Nanobody designs against a Planctomycetota ACP S-malonyltransferase

The starting design is a 120-residue nanobody (VHH) modelled against ACP S-malonyltransferase from Planctomycetota, possibly just one domain of it. All structures and changes in binding here come from computation, not from measurement.

Target: MRAIMADNDVHGQMNVMVSLLDSEAWREIWLGLNLSVRTFADLCLSHDVSDAVLWQACQKEQIVLITANRNKDGVDSLEATILACNTLTSLPVLTLADPNQISLSRPYANRVVESMLQYLLYIDNYRGVGRLWLP

Starting nanobody: QVQLQESGGGLVQAGGSLRLSCAASGSLSNIIKLGWYRQAPGKQRELVAAINGDGDTYYANSVKGRFTISRDNAANTVYLQMNSLKPEDTAVYYCNVIRQEGEYDIRAYWGQGTQVTVSS

Backbone model:
């Protein structure tokens, strides 16, 4: 595991989460993980790539994808890709249960960041799970 | 709540075999992943073997061909058959269960561990 990355649908939420990762509450834990935040540009990906292409690129680069995407329609959907391609060593996708509450509630946003950090600290326990929820 | 209890550890000579058991006190329904981990002194805990709800298996390269993970849903039990044991397999072995308890609620459960010691 090398990095985390936001899907297109949670760019604003990622900015809030990264701000909290730099706070006194979380900065030491976050720095100790030695992870970066990656972008579509860092992977040389267009923002309009399919969910399948995005998921595969994240697995190849050992990136944990953060998203709110629950789409299961079509063979290239994120859910269909996980069902077809996920192995017992694959990194999970971390899915925001309520993206809007991250912007509206500081306590909720902190619970999301805490939950994310617990998954990342113990990520090898969650390889092969496919999808995890935040918080 | 699921409580896990490992058993079957002990002292064995190199080349020997052990069968670890992990009994669950609750239901093993809605299992996403079952895993055996080990931790040797001064080392990080590592995944040894896993099995998912579909029956797909994973083995660490160091144990592939020697260890077999299996489950008995009727007995609520997970097994690790360990053959051709080596001194390098000496560790505390932990059972882990990842269970979906609600649409947004995925939980991990751990046993207390069982010691495996392989003498040369």
């Amino acid at each position: 595991m090398r990095a985390i990355m936001a899907d297109n649908d949670v760019h604003g939420q990622m900015n809030v989460m990264v701000s909290l990762l730099d706070s006194e509450a979380w900065r030491e834990i976050w720095l100790g993980l030695n992870l970066s935040v990656r972008t579509f540009a860092d992977l040389c990906l267009s923002h309009d790539v399919s969910d399948a292409v995005l998921w595969q690129a994240c697995q190849k680069e050992q990136i944990v994808l953060i998203t709110a995407n629950r789409n299961k329609d079509g063979v290239d959907s994120l859910e269909a890709t996980i069902l077809a391609c996920n192995t017992l060593t694959s990194l999970p996708v971390l899915t925001l249960a309520d993206p809007n509450q991250i912007s509206l509630s500081r306590p909720y946003a902190n619970r999301v960041v805490e939950s994310m950090l617990q998954y990342l600290l113990y990520i090898d326990n969650y390889r092969g799970v496919g999808r995890l929820w935040l918080p | 709540q699921v409580q896990l209890q490992e058993s079957g550890g002990g002292l064995v000579q190199a080349g020997g075999s052990l069968r670890l058991s992990c009994a669950a006190s609750g239901s093993l329904s809605n299992i996403i992943k079952l895993g055996w981990y080990r931790q040797a002194p001064g080392k990080q805990r590592e995944l040894v073997a896993a099995i998912n709800g579909d029956g797909d298996t994973y083995y660490a390269n160091s144990v592939k061909g020697r260890f077999t993970i299996s489950r008995d849903n009727a007995a609520n039990t997970v097994y690790l058959q360990m053959n051709s044991l080596k001194p390098e397999d000496t560790a505390v072995y932990y059972c882990n269960v990842i269970r979906q308890e609600g649409e947004y609620d995925i939980r991990a459960y751990w046993g207390q561990g069982t010691q495996v010691t392989v003498s040369s």

Numbering runs sequentially along each chain, not by an antibody scheme. The nanobody sits mainly on the target's C-terminal stretch. In CDR1, Ile32 rests on target Val129, while Lys33 lies against target Leu88 and hydrogen-bonds to the backbone of Asn125 and Arg127. From CDR2, Ala50 meets target Leu88, and Tyr58 covers Leu88 and Thr89. Framework Tyr37 and Trp110 contact target Asn125.

CDR3 supplies the rest: Ile98 touches target Tyr126 and Val129, Ile106 touches Val129 and Leu132, and Ala108 touches Tyr126. Binder Glu103 makes a backbone hydrogen bond to target Trp133, and Tyr104 lies against Trp133 and Arg70, hydrogen-bonding to the latter. Every swap is in the nanobody, and each design is built on and compared with the incumbent, the best so far.

1. Tyr58Trp in CDR2 comes with Glu103Arg in CDR3, and predicted affinity falls. Trp58 covers target Leu88 and Thr89 as the tyrosine did. Arg103, however, loses the backbone hydrogen bond to target Trp133 and brings a positive charge near target Arg70. Repulsion is a plausible cause, though this design alone cannot separate the swaps. Neither is kept.

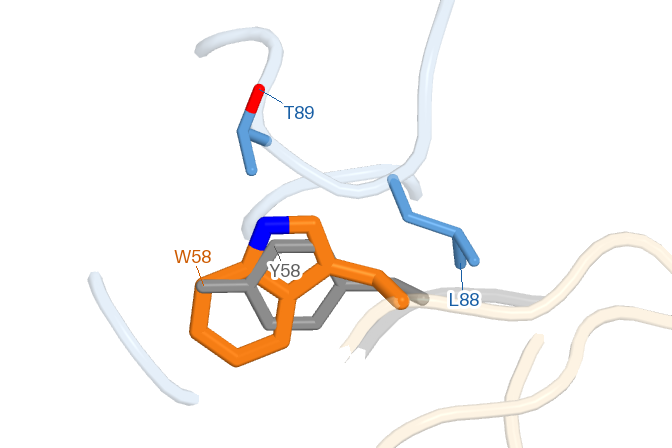
Tyr58Trp beside target Leu88 and Thr89, with the old side chain gray, the new one orange and target residues blue. Throughout, dashed lines are the polar contacts of just the one model drawn; the text follows the consensus of the predictions, so the two can differ.

2. With Tyr58Trp alone, predicted affinity is essentially unchanged. The larger ring meets the same target residues, Leu88 and Thr89, and binder Lys33 picks up a hydrogen bond to the backbone of target Asp124 without evident benefit. Since tryptophan is tolerated, the loss in design 1 points to Glu103Arg. The starting design remains the incumbent.

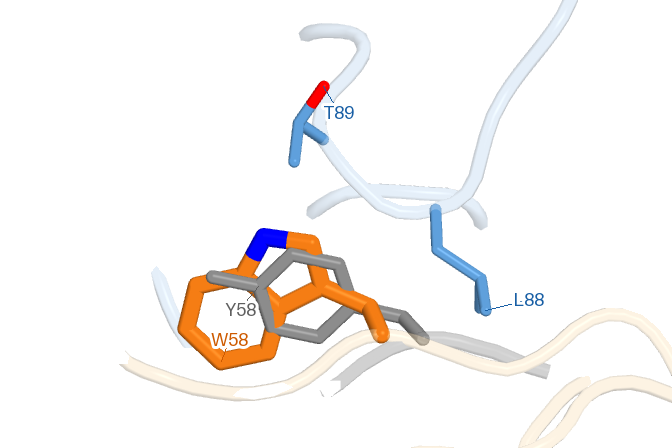
Tyr58Trp with target Leu88 and Thr89.

3. Ile106Ser, in CDR3, makes the modelled interaction much weaker. Isoleucine lay against target Val129 and Leu132, whereas serine only grazes Tyr119 and Leu132. A small polar side chain probably leaves this hydrophobic patch poorly covered. Ile106 stays.

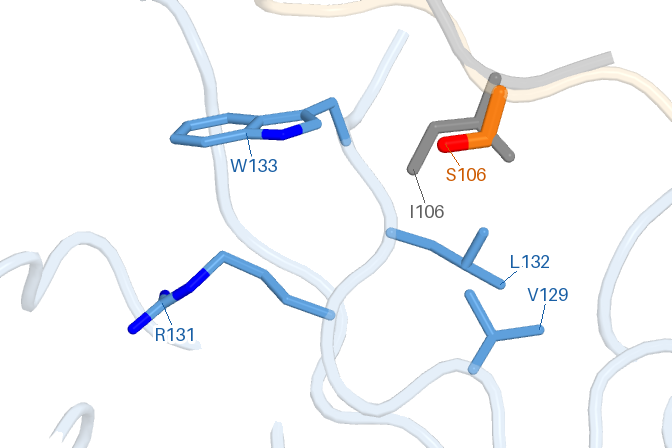
Ile106Ser with target Val129, Arg131, Leu132 and Trp133.

4. Tyr104His and Ile106Val go into CDR3 together, and predicted affinity rises. His104 keeps the contact with target Trp133 but gives up both the packing and the hydrogen bond with Arg70. Val106 holds target Leu132 and lets go of Val129, as does binder Ile98. These lost contacts do not explain a gain, and neither swap can be credited alone. Both enter the new incumbent.

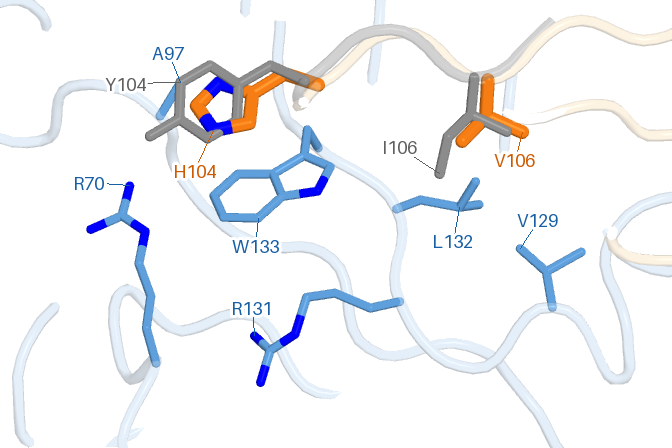
Ile106Val and Tyr104His with target Arg70, Ala97, Val129, Arg131, Leu132 and Trp133.

5. Lys33Phe in CDR1 is paired with Tyr58Val in CDR2. The modelled interaction gets far weaker, and the nanobody docks differently. Phe33 now sits among target Trp26, Ile29, Leu117, Gln118 and Leu121, while Val58 meets Leu121 and Tyr122. Phenylalanine cannot donate lysine's side-chain hydrogen bonds to the target backbone, and valine offers less surface than tyrosine to Leu88 and Thr89. Either could have unseated the original arrangement. Both are dropped.

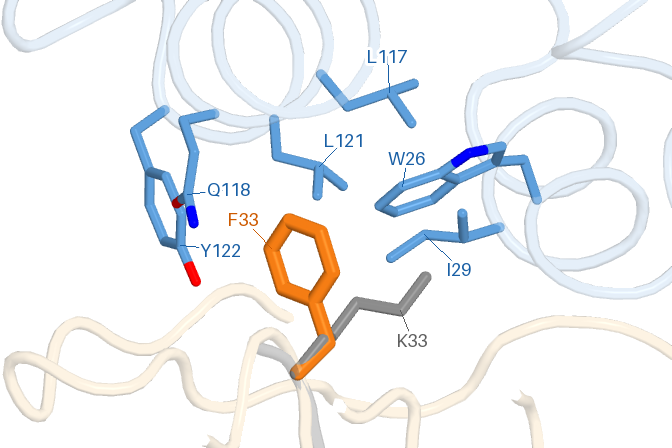
Lys33Phe with target Trp26, Ile29, Leu117, Gln118, Leu121 and Tyr122, the earlier binder overlaid on this design's model.

6. Combining Asn52Ser in CDR2 with His104Met in CDR3 strengthens the modelled interaction. Asn52 hardly reached target Leu88, but the shorter serine settles against it. Met104 takes over histidine's contact with target Trp133, and its flexible, nonpolar chain may suit the indole ring well. Which swap matters more is unresolved, and the new incumbent carries both.

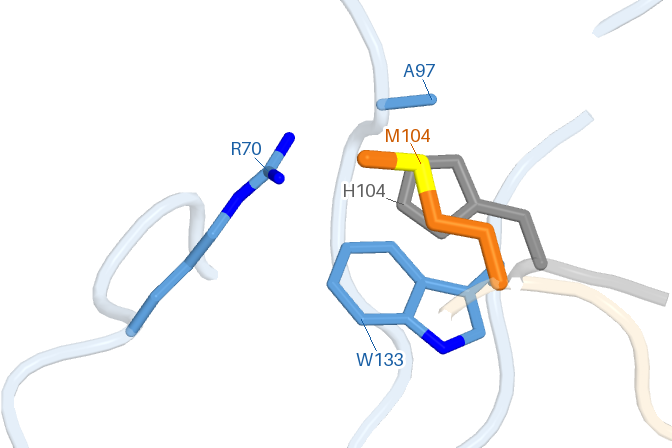
His104Met with target Arg70, Ala97 and Trp133.

7. Asp56Leu, in CDR2, lowers predicted affinity. Both side chains only brush target Leu88, so the contacts offer little explanation. Leucine may simply be left exposed where aspartate is comfortable in water. Asp56 is retained.

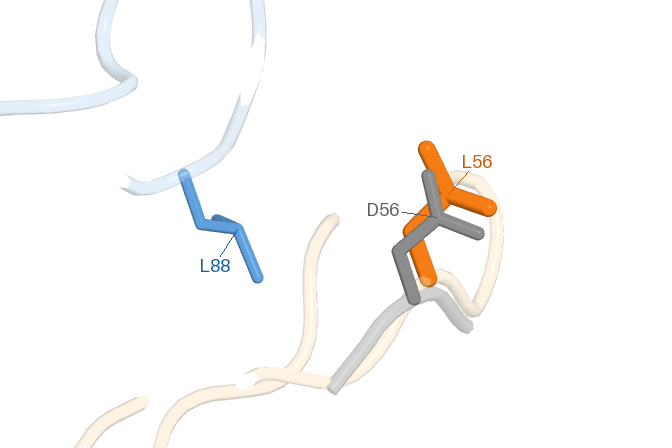
Asp56Leu with target Leu88.

8. After Ser52Phe in CDR2, predicted affinity falls sharply. The ring keeps serine's contact with target Leu88 and also reaches Gly128, but its neighbours pay: binder Lys33 and Ala50 lose Leu88, and Tyr58 loses Thr89. The bulk appears to prop apart a closely fitted region. Ser52 stays.

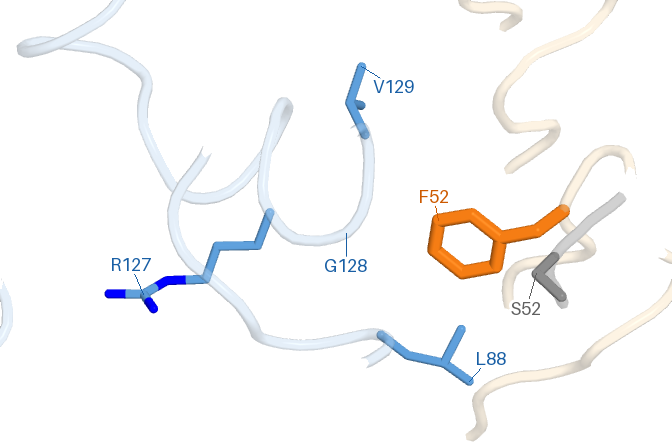
Ser52Phe with target Leu88, Arg127, Gly128 and Val129.

9. Lys33Glu in CDR1 and Asp56Gly in CDR2 leave the modelled interaction much weaker. The nanobody cannot be placed reliably, so there are no new contacts to read. Glutamate would face backbone carbonyls around target Asn125 and Arg127, which suit a donor such as lysine. That makes it the likelier culprit, although glycine could also loosen CDR2. The incumbent stands.

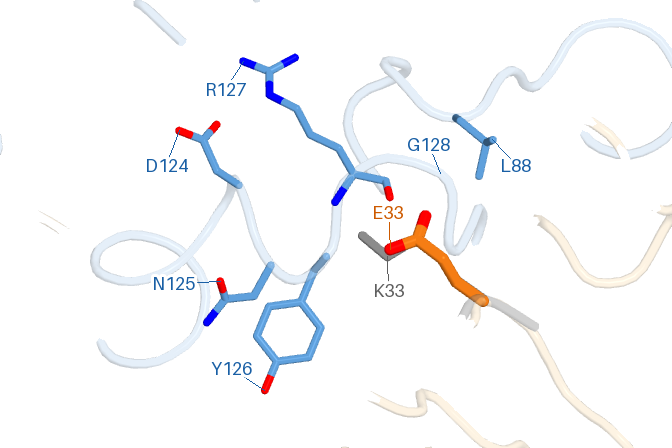
Lys33Glu, overlaid on the incumbent's model, with target Leu88, Asp124, Asn125, Tyr126, Arg127 and Gly128.

10. Met104Tyr and Val106Ile restore the starting CDR3, and predicted affinity falls. Tyr104 again contacts target Trp133 and Arg70, hydrogen bond included, and Ile106 reaches Val129 as well as Leu132. As in design 4, the pair with more contacts fares worse, for reasons those contacts do not reveal. Met104 and Val106 are kept.

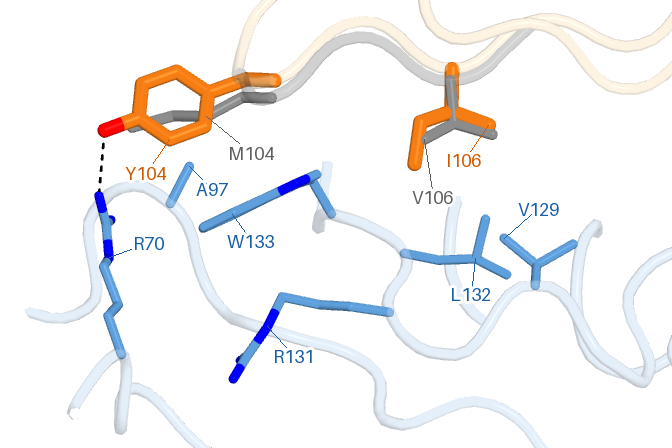
Val106Ile and Met104Tyr with target Arg70, Ala97, Val129, Arg131, Leu132 and Trp133.

11. The modelled interaction gets weaker with Asp105Trp in CDR3. Like the aspartate, tryptophan makes only glancing contact with target Trp133. The cause is unclear, though a large ring with nothing to bury against has little to offer. Asp105 remains.

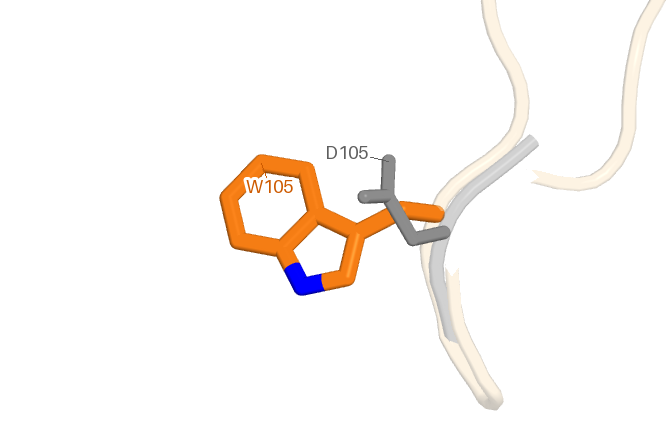
Asp105Trp, with no target residue near enough to be drawn.

12. Tyr58Phe, in CDR2, leaves predicted affinity about level. Phenylalanine covers target Leu88 and Thr89 just as tyrosine does. Together with design 2, this suggests that the aromatic face does the work and the hydroxyl is dispensable. The incumbent keeps Tyr58.

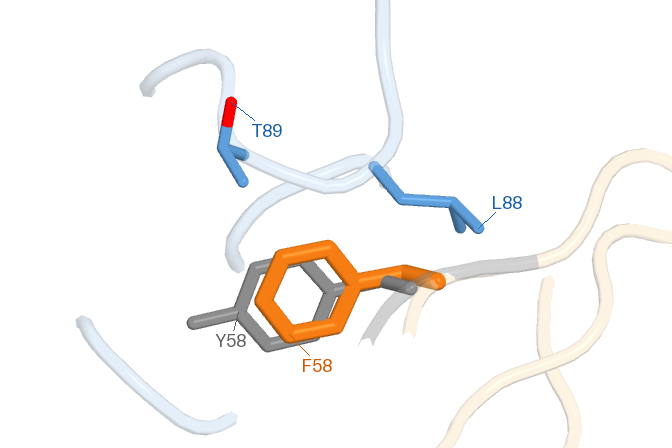
Tyr58Phe with target Leu88 and Thr89.

13. Lys33Thr in CDR1 joins Met104Ser in CDR3, and predicted affinity falls steeply. No trustworthy arrangement of the complex emerges. Threonine is probably too short to reach the target backbone at Asn125 and Arg127, and serine has little nonpolar surface for Trp133. The blame cannot be divided, and neither swap is carried forward.

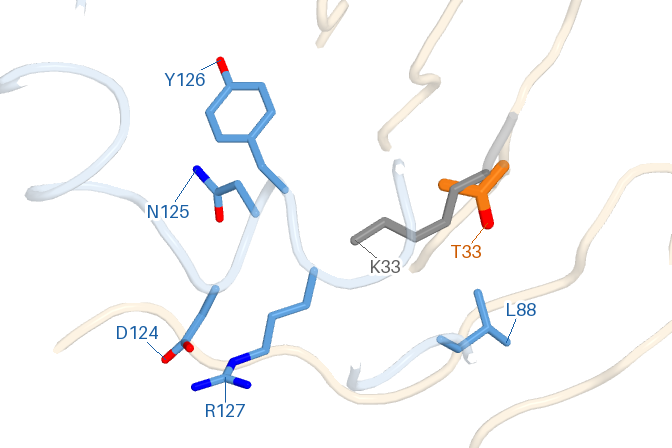
Lys33Thr, overlaid on the incumbent's model, with target Leu88, Asp124, Asn125, Tyr126 and Arg127.

14. With Glu103Met and Val106Tyr in CDR3, the modelled interaction gets far weaker and the nanobody shifts. Met103 trades the backbone hydrogen bond to target Trp133 for contact with Lys72 and Glu79. Tyr106 leaves target Leu132 for Val129 and Arg131, and hydrogen-bonds to Glu79. Binder Met104 gains target Arg70 and Glu79, and Lys33 bonds to the backbone of Leu88 but no longer to that of Asn125. Binder Ile32 loses target Val129, and Ile98 loses Tyr126. Tyrosine may be too large for valine's place, but its effect is not isolated. The incumbent is unchanged.

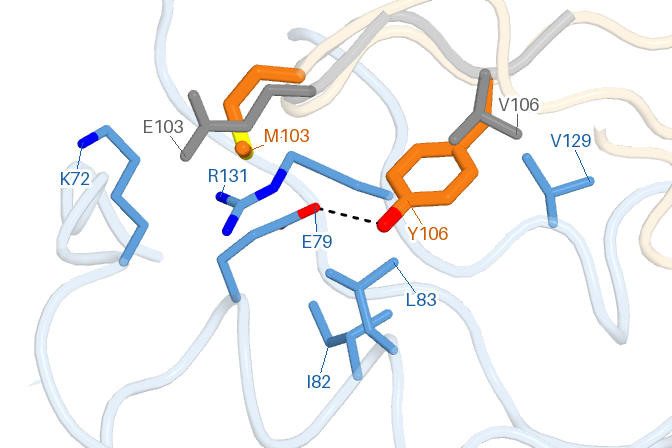
Val106Tyr and Glu103Met with target Lys72, Glu79, Ile82, Leu83, Val129 and Arg131, the earlier binder overlaid on this design's model.

15. Ala108Leu, in CDR3, raises predicted affinity. In the incumbent, alanine only skims target Tyr126, whereas leucine rests firmly against it. The longer hydrophobic side chain seems to fill available space beside the aromatic ring. This design becomes the incumbent.

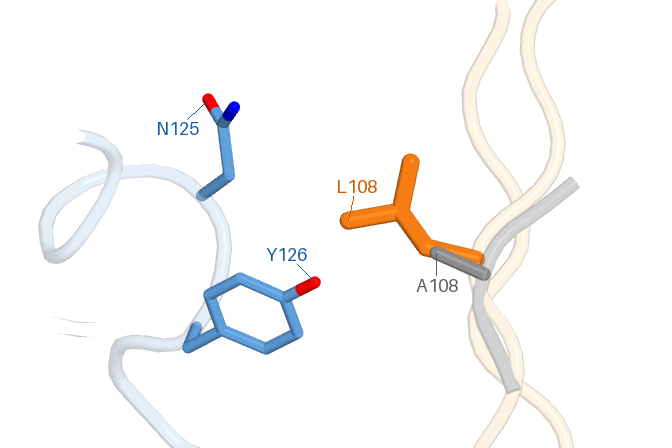
Ala108Leu with target Asn125 and Tyr126.

Design 15 is the best overall, carrying Asn52Ser, Tyr104Met, Ile106Val and Ala108Leu. Its predicted affinity is far higher than the starting design's, and its interface is modelled with confidence.

Final nanobody: QVQLQESGGGLVQAGGSLRLSCAASGSLSNIIKLGWYRQAPGKQRELVAAISGDGDTYYANSVKGRFTISRDNAANTVYLQMNSLKPEDTAVYYCNVIRQEGEMDVRLYWGQGTQVTVSS

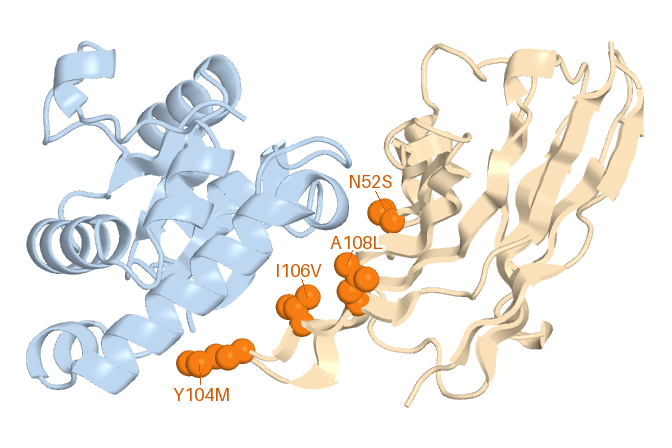
The whole final complex, with the target pale blue, the binder pale orange and side chains that differ from the start as orange spheres.

The predictions favor a binder that covers the target's C-terminal stretch with moderately sized nonpolar side chains: Leu108 on target Tyr126, Ile32 and Ile98 on Val129, Val106 on Leu132, and Met104 on Trp133 and Ala97. Framework Trp110 stays against target Asn125. Around target Leu88, they favor small residues at binder positions 50 and 52, and accept tyrosine, phenylalanine or tryptophan at 58. Binder Lys33 appears to anchor the interface through the target backbone at Asn125 and Arg127. Every design replacing it fares much worse, though each also carries another swap.

The predictions argue against a positive charge at binder position 103 near target Arg70, a bulky ring at 52, serine and possibly tyrosine at 106, and hydrophobic replacements for the peripheral Asp56 and Asp105. Added bulk is favored where it meets a nearby nonpolar surface without displacing its neighbours, and extra contacts alone do not ensure a stronger modelled interaction.